A minibinder for prefoldin subunit beta

The target is prefoldin subunit beta from an unclassified Candidatus Micrarchaeota archaeon.

Target sequence: MAEQQLTEGQKKDLGDYQSLQQQMQMLMMQKQQLAVAQAENKAAVEAVEKAEGKVYRFAGSVLVEKDKTALKEELANEAETLELRAKVIDKQEKQARERLAALVKKLETEFGGAKGE

Starting binder: PPPPLVEEVEVEVPARPGDGEPDPAALYAAAKALGAKIVVLTPDPDDDDSDDGRIRVKLIRPAPAQ

All structures and outcomes here are computed rather than measured, with changes in binding judged by how a structure prediction model scores each variant's interface.

Round 1 changes P to I at position 24, in the binder's first helix, and is about level with the starting design by the score. Neither version docks convincingly, so the start remains the parent.

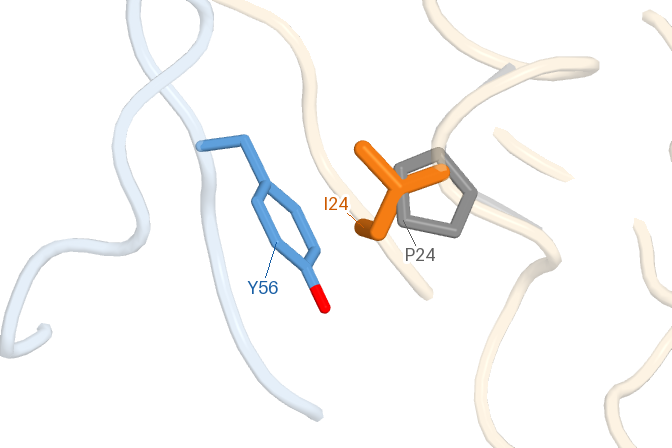
P to I at position 24 near target Y56, with the old binder laid onto the new pose, the old side chain gray, the new one orange and target residues blue. These views use one predicted model apiece and draw its polar contacts as dashes; the description keeps to bonds found in a majority of the models.

Round 2 combines L to F at position 5, E to S at 8, L to F at 27 and A to T at 31. The variant is inferior by the score and is dropped. With no reliable placement before or after, contacts cannot say why.

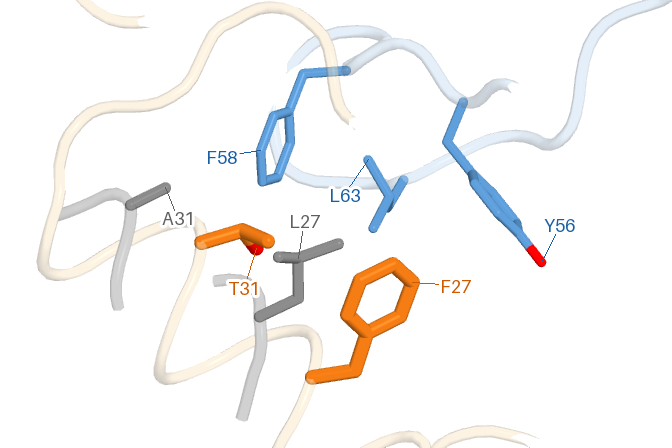
L to F at 27 and A to T at 31, with target Y56, F58 and L63.

Round 3 makes V to A at position 6 and V to I at 57, which together are predicted to stabilize the complex. The binder now has a credible pose. A6, in its first strand, rests against A39 and E40 of a target helix, while I57, in its third strand, makes no consistent contact. A small side chain may let that helix approach more closely, but neither mutation is tested alone. This becomes the parent.

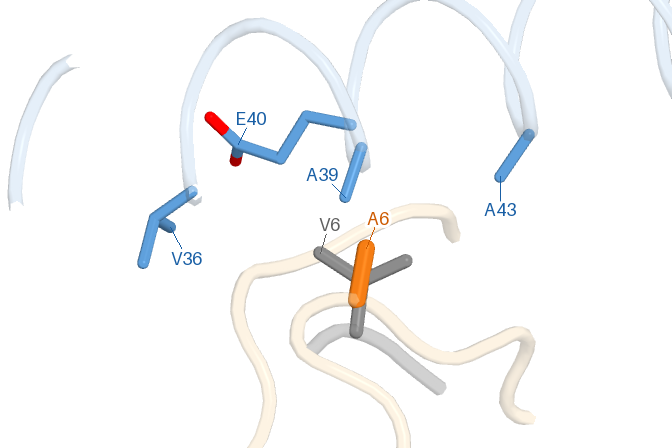
V to A at 6, with target V36, A39, E40 and A43.

Round 4 brings A to L at position 6, P to V at 22, V to F at 39 and P to R at 43. The set is predicted to destabilize the complex severely, and the pose becomes uncertain. In the parent, binder V39 packs against target Y56 and hydrogen-bonds to it backbone to backbone, while the loop residues P22 and P43 graze target Y56 and lean on target E52, respectively. Extra bulk at 6 or 39 could pry these surfaces apart, though the cause is not isolated.

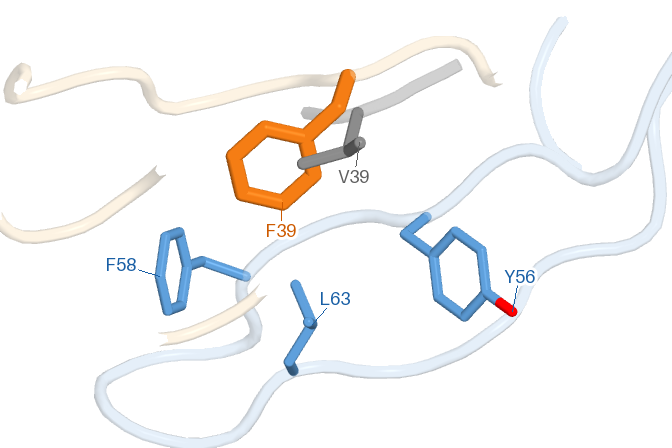
V to F at 39, with target Y56, F58 and L63.

Round 5, P to V at position 62, is inferior by the score. The parent's proline, in the third strand, sits against target V36 and E40, whereas the valine variant has no dependable pose. Both residues are nonpolar, so the ring's shape or its restraint on the backbone probably matters. Proline stays.

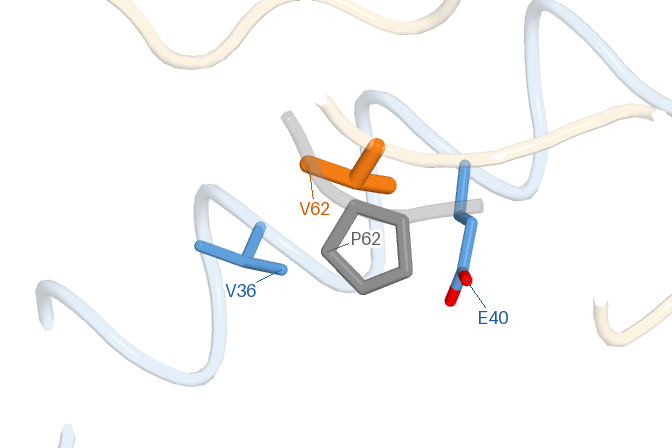
P to V at 62, with target V36 and E40.

Round 6 changes L to Q at position 27 and is predicted to destabilize the complex. From the first helix, glutamine reaches the same target residues as leucine, Y56 and L63. Nearby, binder V39 gains contact with target L63 and binder V40 loses target V48. A polar amide is presumably a poorer partner for this aromatic and aliphatic patch, and leucine is kept.

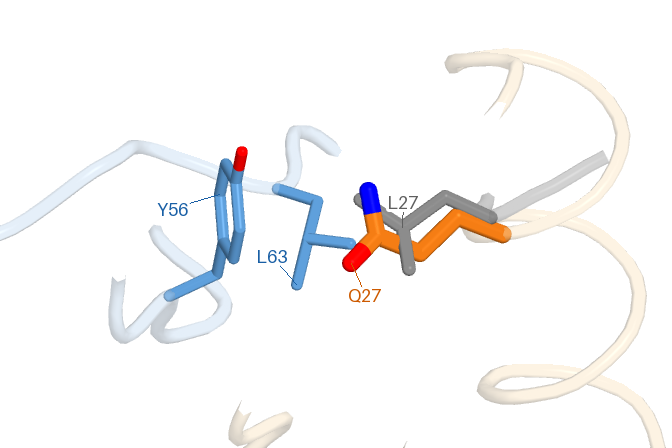
L to Q at 27, with target Y56 and L63.

Round 7 tries V to K at position 40, which is inferior by the score. The parent's valine, on the second strand, nestles among target A47, V48, A51 and V55. Lysine would bring a long, charged side chain into that nonpolar hollow, a likely reason the docking becomes unreliable. The parent stands.

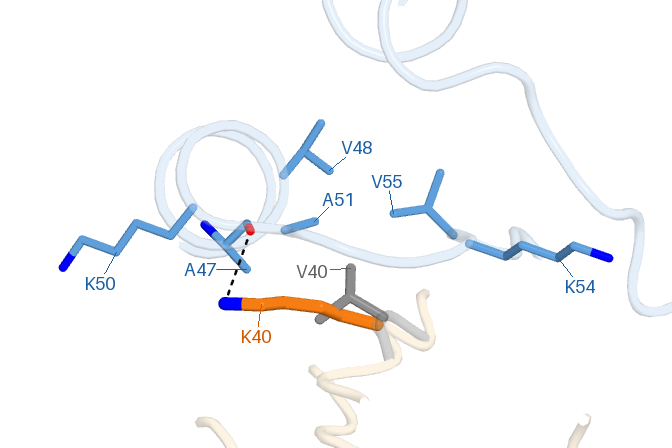
V to K at 40, with target A47, V48, K50, A51, K54 and V55.

Round 8 pairs L to V at position 5 with P to W at 22, and is far inferior by the score. Binder L5 had covered target A35 and V36, and P22 had only brushed target Y56; now no clear pose emerges. Valine may be too short, or tryptophan may disturb its loop. Both are discarded.

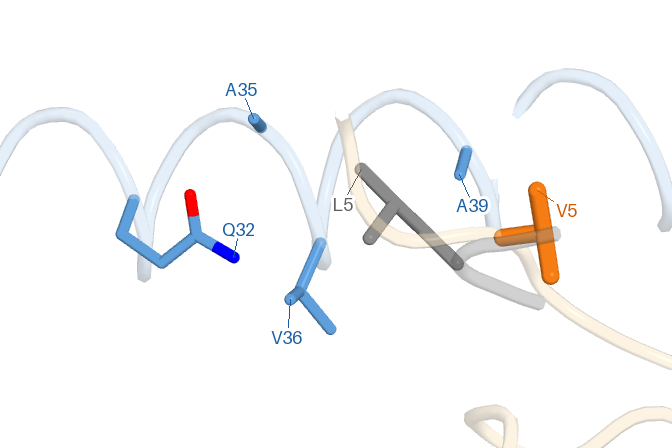
L to V at 5, with target Q32, A35, V36 and A39.

Round 9 introduces L to I at position 27, K to Y at 32, A to W at 36 and R to N at 61. These are predicted to destabilize the complex greatly, and the model cannot place the variant with confidence. In the parent, L27 lies on target Y56 and L63, K32 and A36 skim target F58, and R61 skims target E40. Two new aromatic rings could crowd the area around F58, but any of the four might be responsible.

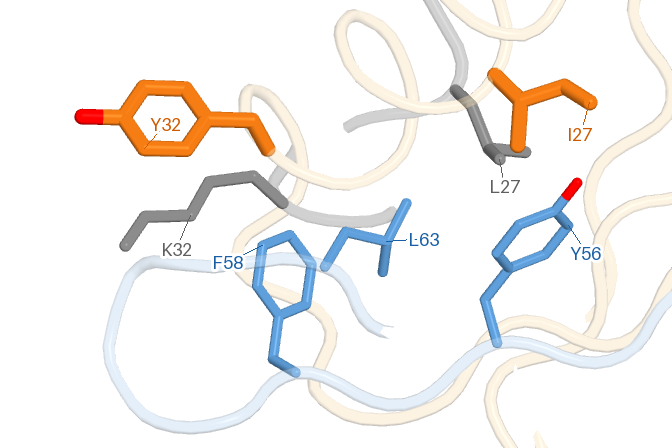
L to I at 27 and K to Y at 32, with target Y56, F58 and L63.

Round 10 makes I to F at position 38, K to R at 58, I to V at 60 and R to E at 61. The result is much inferior by the score, again without a settled pose. The parent's I38 contacts target A44, R57 and L75, and its I60 spans target A43, A44 and A47. Binder K58 and R61 only just reach target A47 and E40. Crowding at 38, thinner packing at 60 and repulsion between binder E61 and target E40 are all plausible.

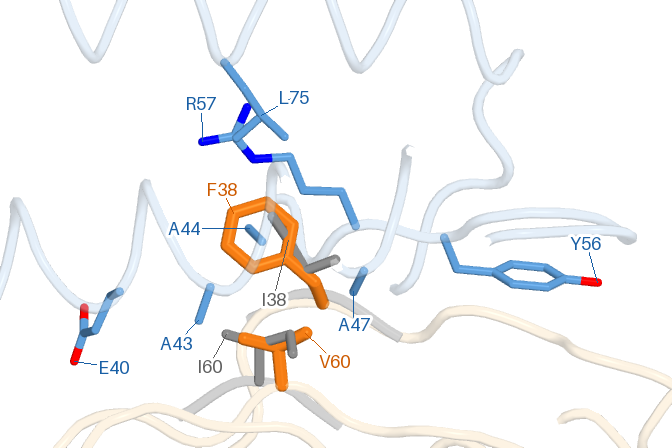
I to F at 38 and I to V at 60, with target E40, A43, A44, A47, Y56, R57 and L75.

Round 11 changes only I to T at position 38, and is predicted to stabilize the complex substantially. This second-strand residue keeps its packing on target A44, gives up target L75, and now hydrogen-bonds to target R57 where isoleucine merely pressed against it. Threonine retains the beta branching that suits a strand, and its smaller size and hydroxyl seem a better match for a site shared by an alanine and an arginine. This is the new parent.

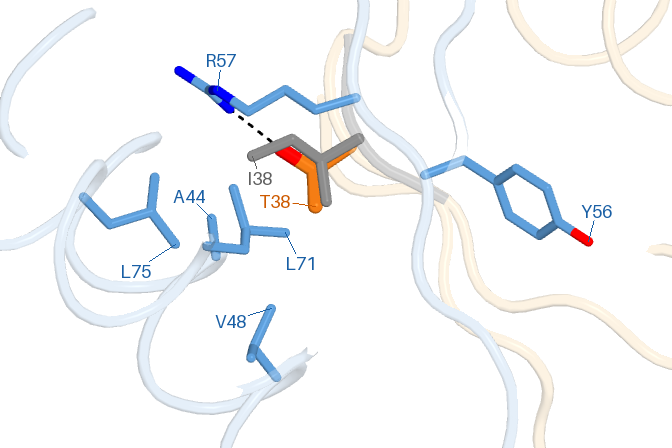
I to T at 38, with target A44, V48, Y56, R57, L71 and L75.

Round 12, I to R at position 60 with R to I at 61, is far inferior by the score. The swap puts a charge where isoleucine covered target A43, A44 and A47, and moves the hydrophobic residue to a position that hardly met target E40. The pose is no longer trustworthy. Neighbors in a strand point opposite ways, so I61 probably cannot stand in for I60. The parent is retained.

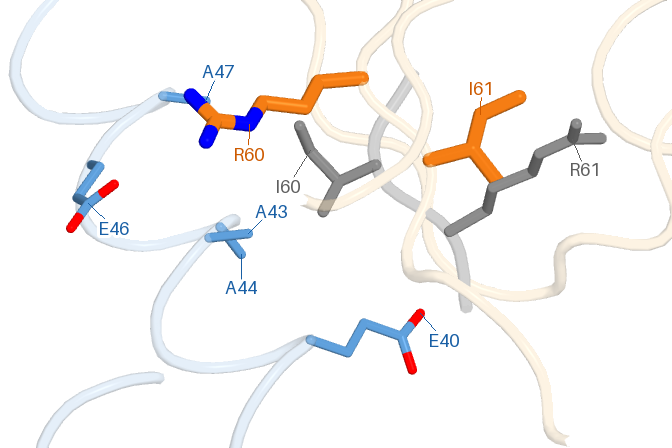
I to R at 60 and R to I at 61, with the variant laid onto the earlier design's pose beside target E40, A43, A44, E46 and A47.

Round 13 combines E to I at position 21 with V to A at 40, and is predicted to destabilize the complex sharply. Isoleucine cannot form the salt bridge that the loop glutamate made with target K54, and alanine would fill less of the hollow at target A47, V48, A51 and V55. Either loss could explain why the binder no longer docks reliably, and neither mutation is kept.

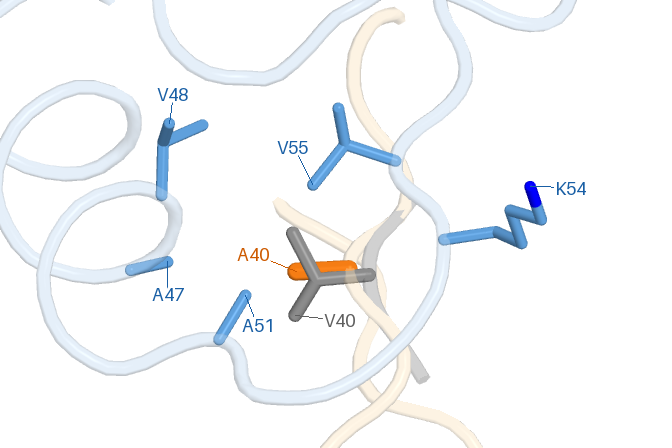
V to A at 40, with target A47, V48, A51, K54 and V55.

Round 14 changes K to R at position 37, with essentially no change by the score. The second strand keeps its backbone hydrogen bond to target F58. Arginine adds salt bridges to target E40 and E78 but also comes close to the positive target R57, and binder L5 loses contact with target A39. The gains and costs may cancel, and lysine stays.

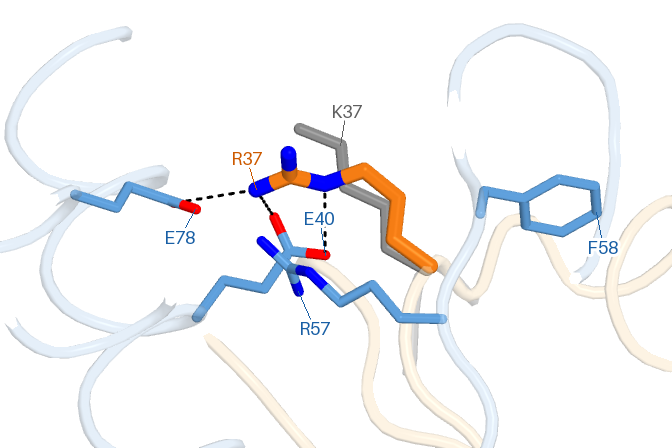
K to R at 37, with target E40, R57, F58 and E78.

Round 15 makes P to S at position 1, E to D at 21, A to E at 29 and D to K at 51. The variant is superior by the score and becomes the parent. Binder D21 preserves the salt bridge to target K54 and also packs against it, while the other three positions have no persistent target contact before or after. The shorter acid may fit more snugly, but indirect effects of the others cannot be excluded.

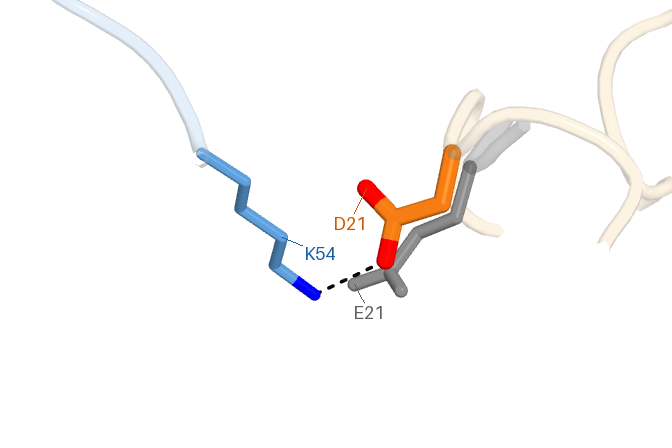
E to D at 21, with target K54.

Round 16 tries K to R at position 37 on this new parent, and is predicted to leave stability about the same. Here the lysine already lies against target R57. Arginine gives up that packing, stays near the like charge, keeps the backbone bond to target F58 and again bridges to target E40 and E78. The extra salt bridges bring no evident benefit, so lysine remains.

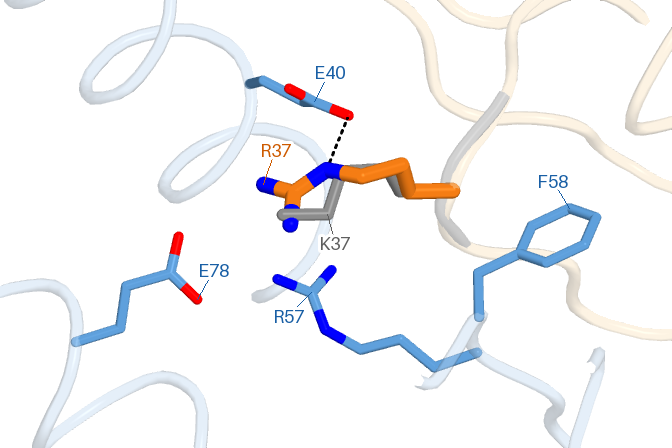
K to R at 37, with target E40, R57, F58 and E78.

Round 17, L to N at position 5, is inferior by the score. Leucine in this loop covers target A35 and V36, whereas asparagine only grazes target A39. The shorter, polar side chain appears to leave a hydrophobic patch uncovered, and it is not adopted.

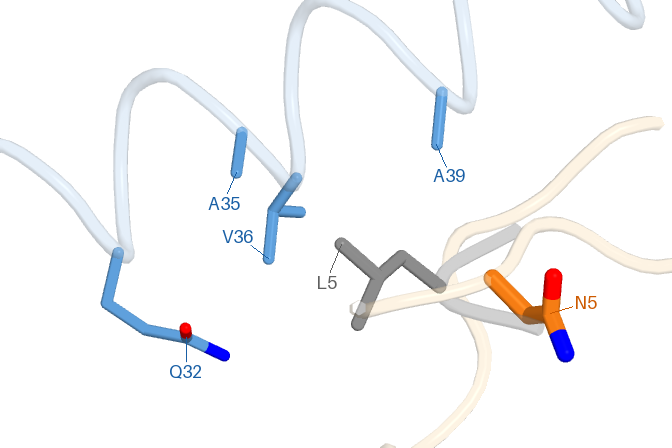
L to N at 5, with target Q32, A35, V36 and A39.

The best design is the one from round 15, which also carries the mutations of rounds 3 and 11. It is far superior to the start by the score and has a confidently predicted interface.

Final binder: SPPPLAEEVEVEVPARPGDGDPDPAALYEAAKALGAKTVVLTPDPDDDDSKDGRIRIKLIRPAPAQ

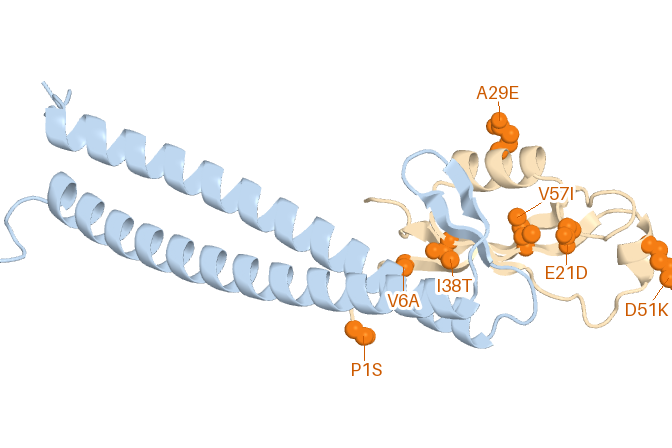
The whole final complex, with the target pale blue, the binder pale orange and the side chains that differ from the start as orange spheres.

The predictions favor a binder that pairs a strand with the target's strand and covers the adjacent helix. Binder K37, V39 and L41 make backbone hydrogen bonds to target F58, Y56 and K54. Between them, position 38 does best with a small hydrogen-bonding threonine facing target R57, and position 40 with a nonpolar valine in the hollow. Along the target helix, the favored side chains are nonpolar: L5, a small A6, I60 and P62. Binder L27 covers target Y56 and L63, Y28 and A31 cover target F58, and an acid at 21 meets target K54.

The predictions argue against polar side chains at 5 and 27, a charge at 40 and replacing the proline at 62. Less certainly, since these came in combinations, they disfavor a charge at 60 and added bulk at 6, 38 or 39. Extra salt bridges from position 37, beside target R57, offer no predicted gain.